The site on aminoacyl carrier protein 2 from Candidatus Venteria ishoeyi poses a problem of mixed chemistry. Its helices and an adjoining loop present leucine, isoleucine, valine and proline among small polar side chains, so a binder has to cover a greasy surface without stranding polar groups away from water. All structures and outcomes here are computed, and none should be taken as an experimental measurement.

Target sequence: MSFNQTEIQTQVNQILASFIQKATGWEGELDPETSLINGGLIDSLSLVNVVVALQQNFSIEIGIPEITLENFDTLNAIYQMIENKLGVGCAVCEFSFF

Starting minibinder, 79 residues: SRAKIRELEDAFRRAMDYIRKGERKNAALTLAATLHVIAEMDEELGREIEAVTPRPDLTLEDKRRAAKRSLARLKAKAQ

Predicted complex (target, then binder):
Amino acid sequence: MSFNQTEIQTQVNQILASFIQKATGWEGELDPETSLINGGLIDSLSLVNVVVALQQNFSIEIGIPEITLENFDTLNAIYQMIENKLGVGCAVCEFSFF
Amino acid sequence: SRAKIRELEDAFRRAMDYIRKGERKNAALTLAATLHVIAEMDEELGREIEAVTPRPDLTLEDKRRAAKRSLARLKAKAQ
Repeated sequence: MSFNQTEIQTQVNQILASFIQKATGWEGELDPETSLINGGLIDSLSLVNVVVALQQNFSIEIGIPEITLENFDTLNAIYQMIENKLGVGCAVCEFSFF
Repeated sequence: SRAKIRELEDAFRRAMDYIRKGERKNAALTLAATLHVIAEMDEELGREIEAVTPRPDLTLEDKRRAAKRSLARLKAKAQ
């Protein structure tokens, strides 16, 4: 039903790490600023599977217009998108879209 | 459904716009996402394809593990 920011980021990390480990064999921690798609860690087809996993895990819907580099190229971008969809975070966080 | 067809039409237009702008990765992401929508539209056909197409072992291994657990439980009860 509800998630806090720590739970969201932990679960996003787990989902992304699982896909990256499967694709590359890397088991290390992912830097939240690491480029996932432009950096070649996740290709476009694998990202669709990531989107499905995120939708199921958080019970949210992610539309095709939202599947962009701006939203998915880093863990930080993914956190922000999920937090926005769940309404998690403070009002200050939503002001960042001025 | 008709809503999903409109979603696909919009996605193809967005992908063509990305291509015209030279944003190849965004075009690829957009087109890859349409495959998911197509699979949902053809849920019955997609299930038939999955039944005859070899799947990644992820689901089969889970089912085999569950079956082994069930057999172990039955064996314990029979004792």

The binder's second helix supplies most of the starting interface, with L29 lying against target I37, S44, L47, I67, T68 and L69. Its first helix covers target I64 and P65. Every mutation is in the binder, and each mutant is built on and compared with the incumbent, the best design so far.

## Mutant 1: A32T

Binder A32, on helix 2, rests against target S44 and L45. With A32T, predicted binding is far stronger, and the mutant becomes the incumbent. Threonine keeps those neighbours, hydrogen-bonds to S44 and reaches target V48, while binder E7 leaves target I64 and binder L29 leaves target I37. A hydroxyl paired with a methyl plausibly suits a serine set among hydrophobic residues.

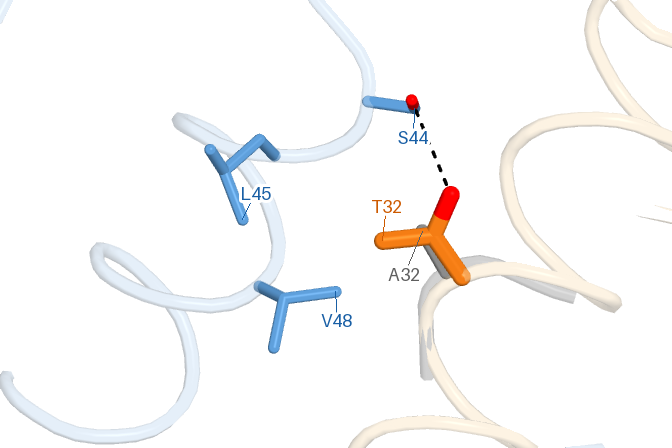
A32T beside target S44, L45 and V48, with the old side chain gray, the new one orange and target residues blue. The close-ups each come from a single predicted structure, whose polar contacts are dashed; the text follows the consensus of the predictions, so the two can differ.

## Mutant 2: N26H

N26H replaces a helix 2 asparagine that touches target L69 and hydrogen-bonds to its backbone. The mutant ranks far worse. It cannot be placed reliably on the target, so its contacts are unknown. The bulkier ring may be unable to reproduce the amide's bonding geometry.

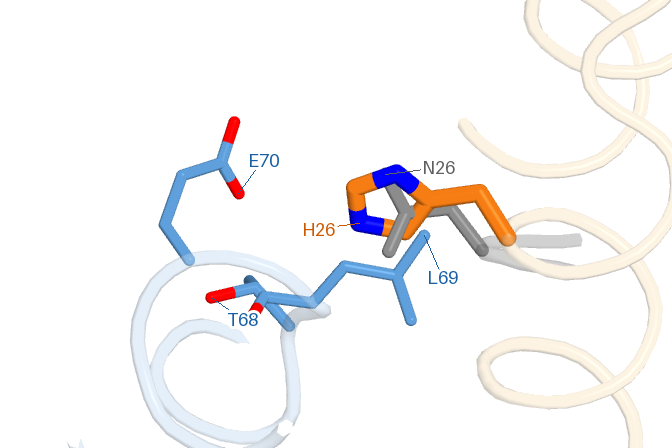
N26H near target T68, L69 and E70.

## Mutant 3: K25R

Binder K25, early in helix 2, lies against target N38 and L69, and K25R preserves its charge. This mutant scores below the incumbent. Arginine retains both contacts and adds a hydrogen bond to N38, which leaves the decline unexplained. An added hydrogen bond does not guarantee a better design.

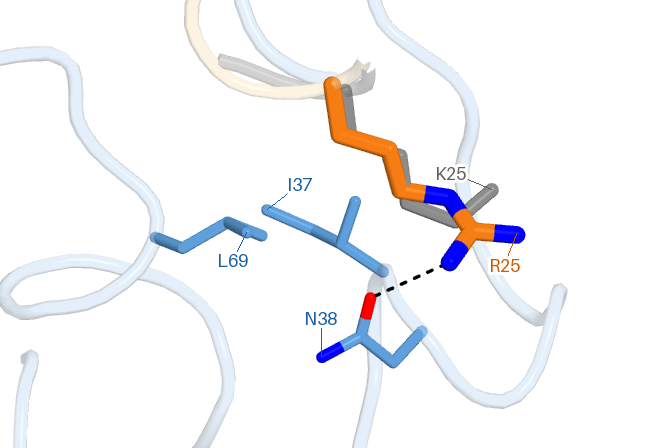
K25R with target I37, N38 and L69.

## Mutant 4: A11Y and A33I

A11Y on helix 1 and A33I on helix 2 enlarge alanines that both touch target I64. Predicted binding is far weaker, and no dependable bound arrangement emerges. Crowding around I64 is a reasonable guess, though either mutation could be responsible.

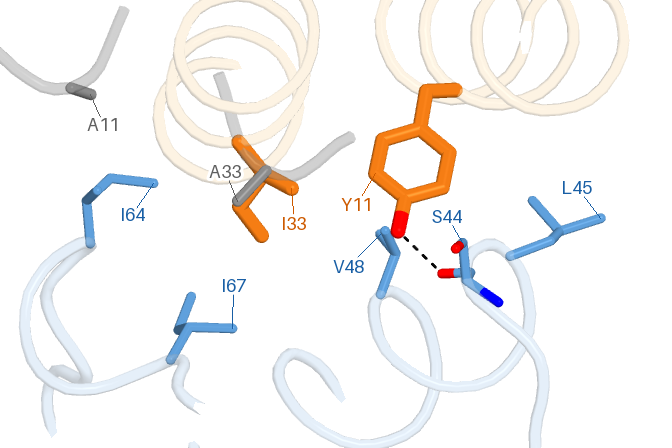
A11Y and A33I among target S44, L45, V48, I64 and I67.

## Mutant 5: R14P and Y18F

On binder helix 1, R14 leans on target P65 and Y18 grazes target T68. Combining R14P with Y18F ranks far worse and leaves the binder's placement uncertain. Proline lacks the backbone NH that a helix needs, making it a likely culprit, but removal of the tyrosine hydroxyl is not tested separately.

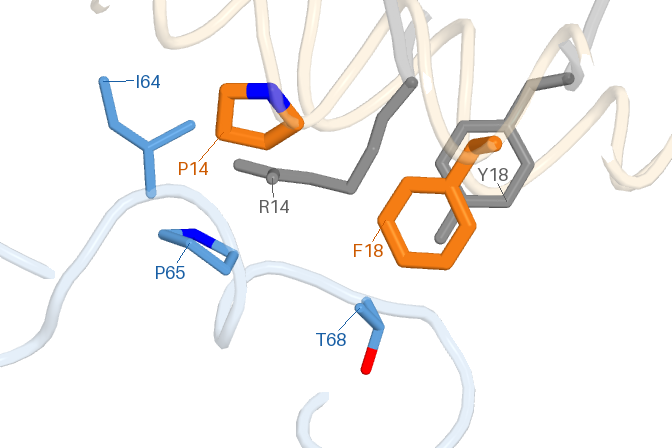
R14P and Y18F alongside target I64, P65 and T68.

## Mutant 6: A11W

A11W puts the largest aromatic side chain where a methyl group meets target I64. The result scores far below the incumbent, without a trustworthy model of the complex. Binder A33 is unchanged this time, so enlarging position 11 is enough to do the damage, probably because the indole has no room.

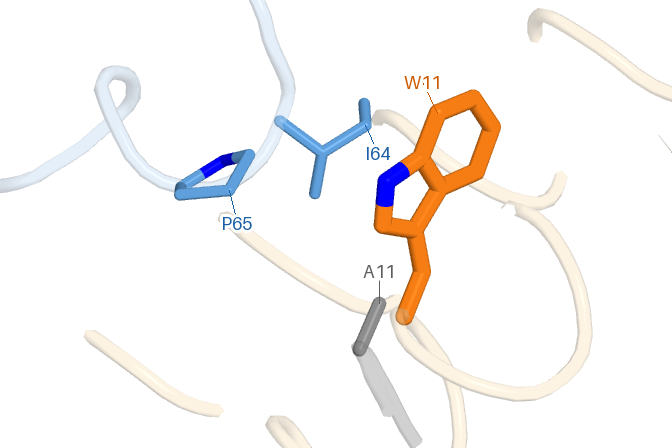
A11W next to target I64 and P65.

## Mutant 7: L8V

Binder L8, on helix 1, only brushes target I64. Shortening it with L8V makes predicted binding far weaker. Valine has no consistent contact with the target, but so marginal a loss hardly explains the drop. Its lower helix propensity, or looser packing inside the binder, may matter more.

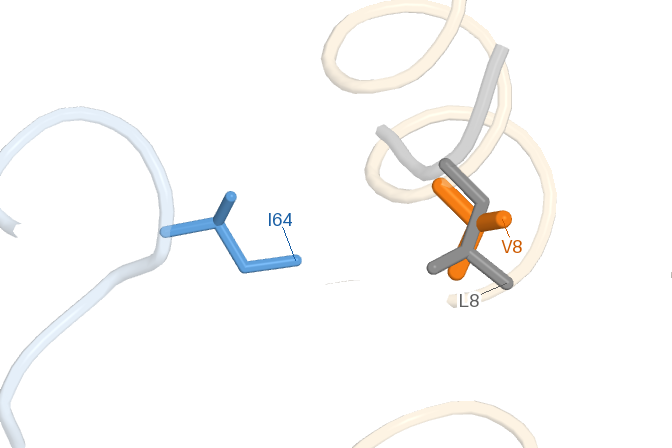
L8V and target I64.

## Mutant 8: A11L

A11L offers target I64 a flexible aliphatic partner in place of the alanine it touches. The mutant ranks far worse, and its docking is unresolved. Leucine and tryptophan now agree, suggesting that helix 1 approaches the target too closely here to admit a large side chain, even a hydrophobic one.

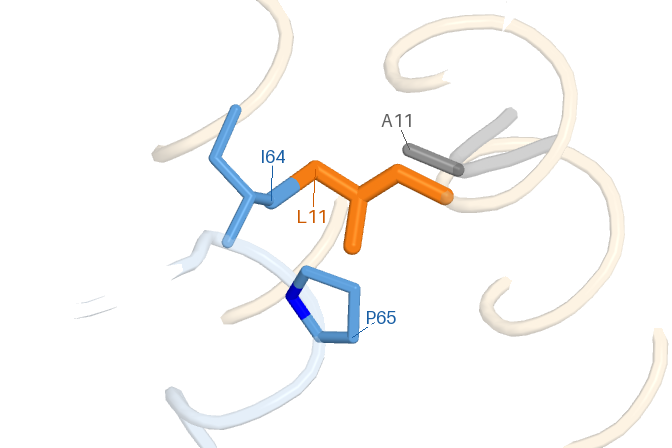
A11L beside target I64 and P65.

## Mutant 9: N26F and T30L

N26F removes the amide bonded to the backbone of target L69, while T30L replaces a helix 2 threonine that skims target I64 and I67. Together they score below the incumbent.

Binder F26 spreads over target I37, I67, T68 and L69, and binder L30 settles against I64 and I67. Elsewhere, binder R14 trades target P65 for hydrogen bonds to the I64 and I67 backbone, and binder E7 picks up P65. Binder A11 loses target I64, and binder K25 loses target L69. The interface appears to shift, and the added hydrophobic contact may not repay what is lost.

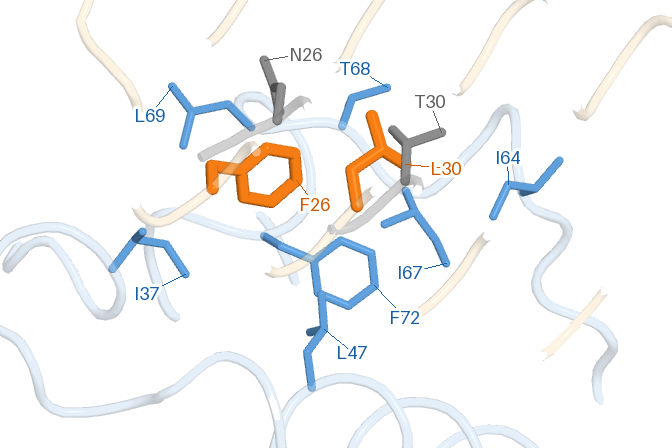
N26F and T30L amid target I37, I64, I67, T68 and L69.

## Mutant 10: T30N

T30N alone changes the threonine at the fringe of target I64 and I67. Predicted binding is far weaker. Asparagine makes the same faint contacts, so these offer no explanation. Possibly a more polar side chain, with little liking for helices, sits poorly beside the isoleucines.

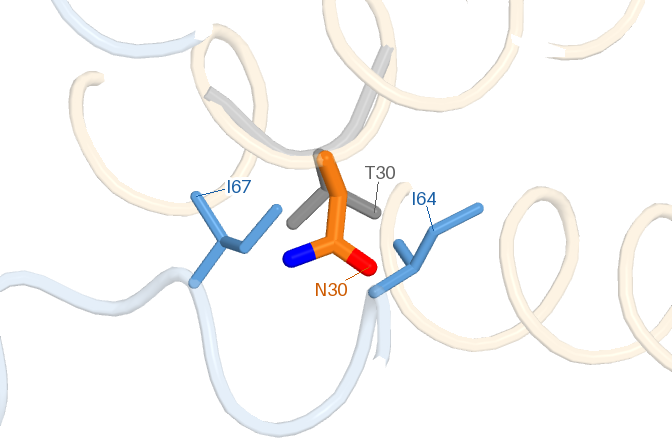
T30N near target I64 and I67.

## Mutant 11: H36N

In the incumbent, binder H36 on helix 2 sits against target V48. H36N ranks worse. Asparagine still reaches V48, but its small amide probably covers the valine less well than the face of a histidine ring does.

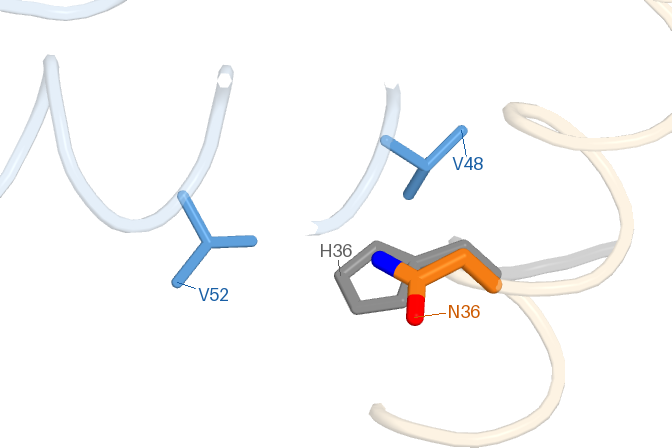
H36N with target V48 and V52.

## Mutant 12: R14F and Y18H

R14F replaces the arginine resting on target P65, and Y18H replaces the tyrosine that lightly meets target T68. The pair scores far below the incumbent. Phenylalanine stays against P65, whereas histidine finds no lasting partner on the target. These modest contact changes neither account for the result nor show which mutation causes it.

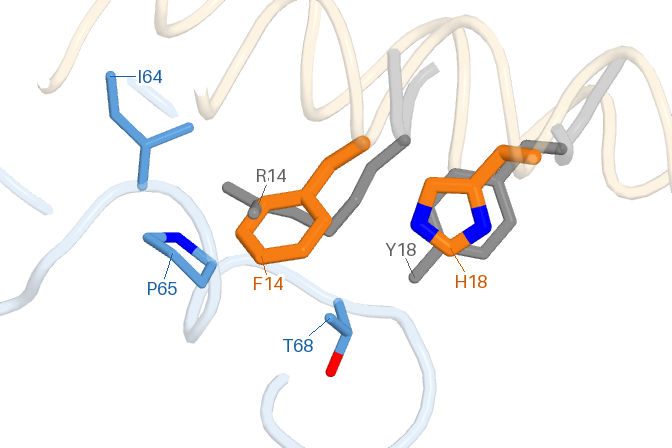
R14F and Y18H near target I64, P65 and T68.

## Mutant 13: K25A

K25A cuts back the lysine that touches target N38 and L69. Predicted binding is essentially unchanged, and the incumbent keeps its lysine. Alanine still meets L69 but no longer reaches N38, implying that both the charge and the N38 contact are dispensable.

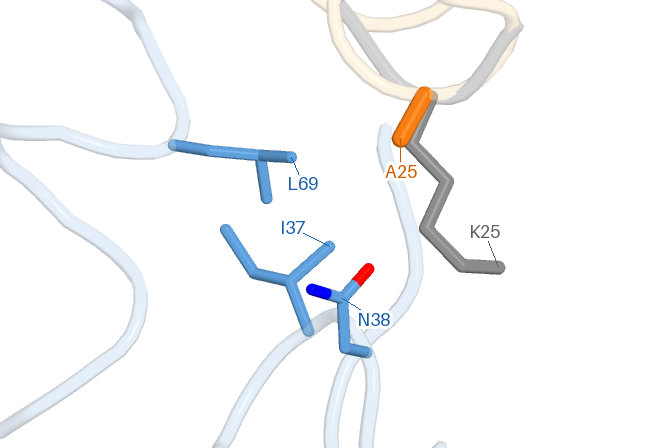
K25A alongside target I37, N38 and L69.

## Mutant 14: A28K and V37P

On binder helix 2, A28 is just within reach of target S44, and V37 presses on target I64. A28K with V37P ranks far worse. Lysine remains at the margin of S44, and proline has no persistent target contact. Distortion of the main binding helix by proline is plausible, although the new charge could contribute.

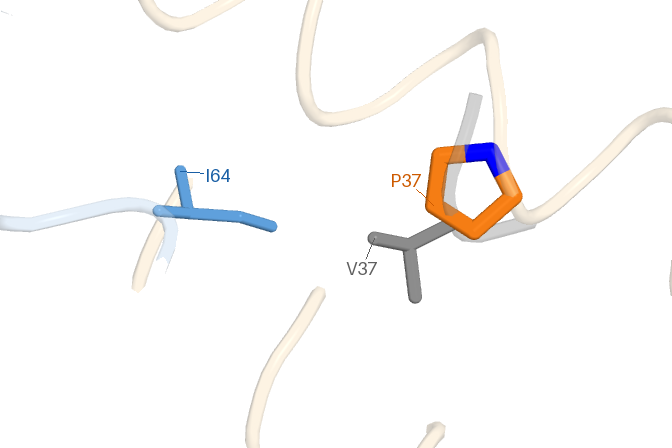
V37P beside target I64.

## Mutant 15: K25L

K25L swaps the lysine against target N38 and L69 for a branched hydrophobic residue. It scores far below the incumbent. Leucine touches the same residues, so the contacts do not reveal why. Since alanine is tolerated and arginine is not, this spot may accept a small or slender side chain more readily than a branched or broad-ended one.

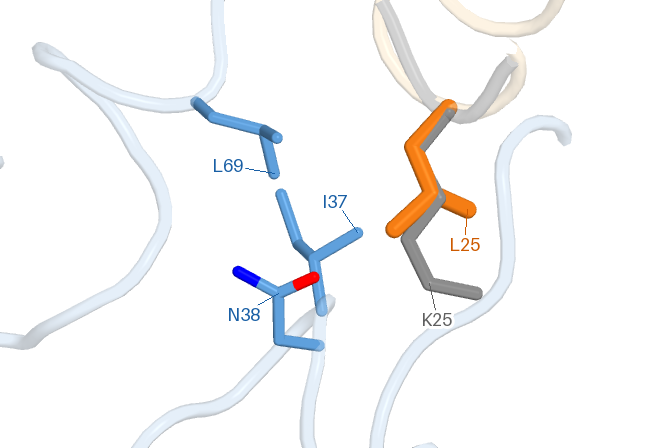
K25L next to target I37, N38 and L69.

## Mutant 16: T30V and T32H

T30V alters the threonine skirting target I64 and I67. T32H alters the one that hydrogen-bonds to target S44 and also touches L45 and V48. Predicted binding is weaker. Both new residues reproduce the old contacts, hydrogen bond included, so the cause is unclear. Either the bulk of histidine or the missing hydroxyl at position 30 could be involved.

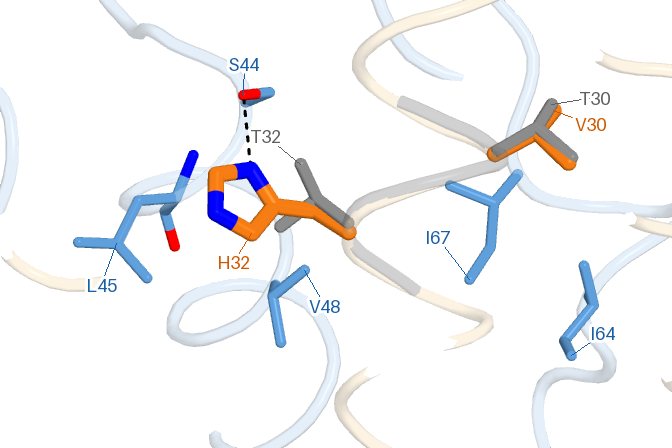
T30V and T32H among target S44, L45, V48, I64 and I67.

## Mutant 17: P54S

Binder P54, on helix 3, makes glancing contact with target L45. P54S ranks better and joins A32T in the new incumbent. Serine has no stable contact with the target, so the benefit is probably indirect. Removing the proline ring may let this stretch of backbone settle more comfortably.

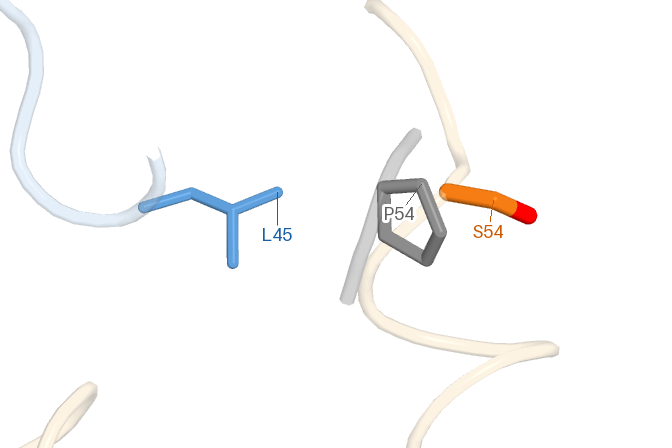
P54S and target L45.

## Mutant 18: T32A and K63M

T32A reverts the threonine that bonds to target S44 and meets L45 and V48. K63M replaces a helix 4 lysine that grazes target S44. The mutant scores above the incumbent, and both mutations are kept.

Alanine retains S44 and L45 but gives up V48 and the hydrogen bond, while methionine only brushes S44 and L45. Binder L29 gains target I37 and L69, and binder T53 gains target L45. Removing a charge near L45, shrinking position 32, or both may allow closer seating, but their effects cannot be separated.

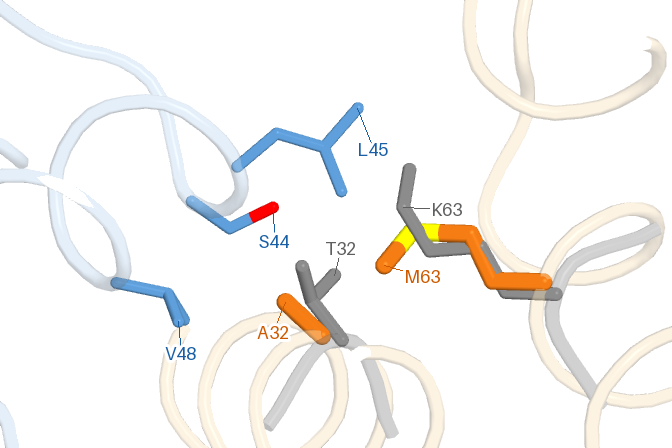
T32A and K63M with target S44, L45 and V48.

## The resulting design

Mutant 18 is the best design overall: SRAKIRELEDAFRRAMDYIRKGERKNAALTLAATLHVIAEMDEELGREIEAVTSRPDLTLEDMRRAAKRSLARLKAKAQ

It ranks far better than the start and has a confidently predicted interface. Because position 32 returns to alanine, only P54S and K63M distinguish it from the starting sequence.

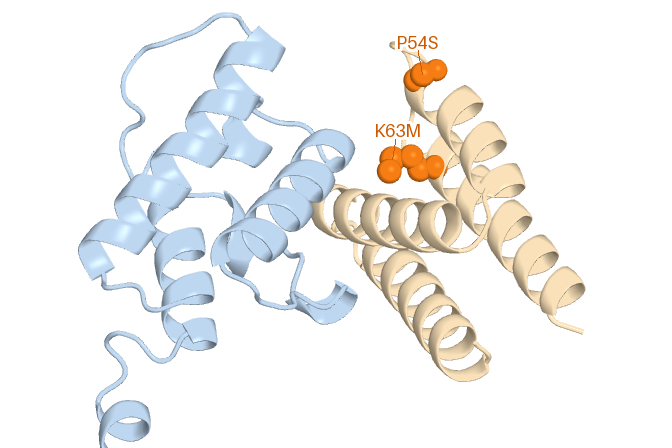
The whole final complex, with the target pale blue, the binder pale orange and side chains that differ from the start as orange spheres.

## What this target wants

The predictions favor a closely seated helix with a leucine, binder L29, nestled among target I37, S44, L47 and I67 through L69. On the same helix, they favor asparagine at 26 to bond with the target L69 backbone, threonine at 30, and histidine over asparagine at 36, facing target V48 and V52. Binder R14 covers target P65, and binder T53 and L58 meet target L45. The roles of L29, T53 and L58 rest on modelled contacts alone, since none is mutated.

Small side chains are favored where the proteins come closest. Binder A11 and A33 lie against target I64, though only position 11 is tested alone. Position 32 takes alanine or threonine beside target S44, and its hydrogen bond is optional. Position 25 accepts lysine or alanine. At the rim, serine is preferred to proline at 54, and methionine at 63 is favored in combination with A32.

The predictions argue against bulk at binder position 11, leucine or arginine at 25, histidine at 26, valine at 8 and asparagine at 30. Proline in the first two helices also looks risky, although it appears only in paired mutations. Extra contacts are no assurance of stronger predicted binding, and the favored design preserves the close central fit while adjusting the residues around it.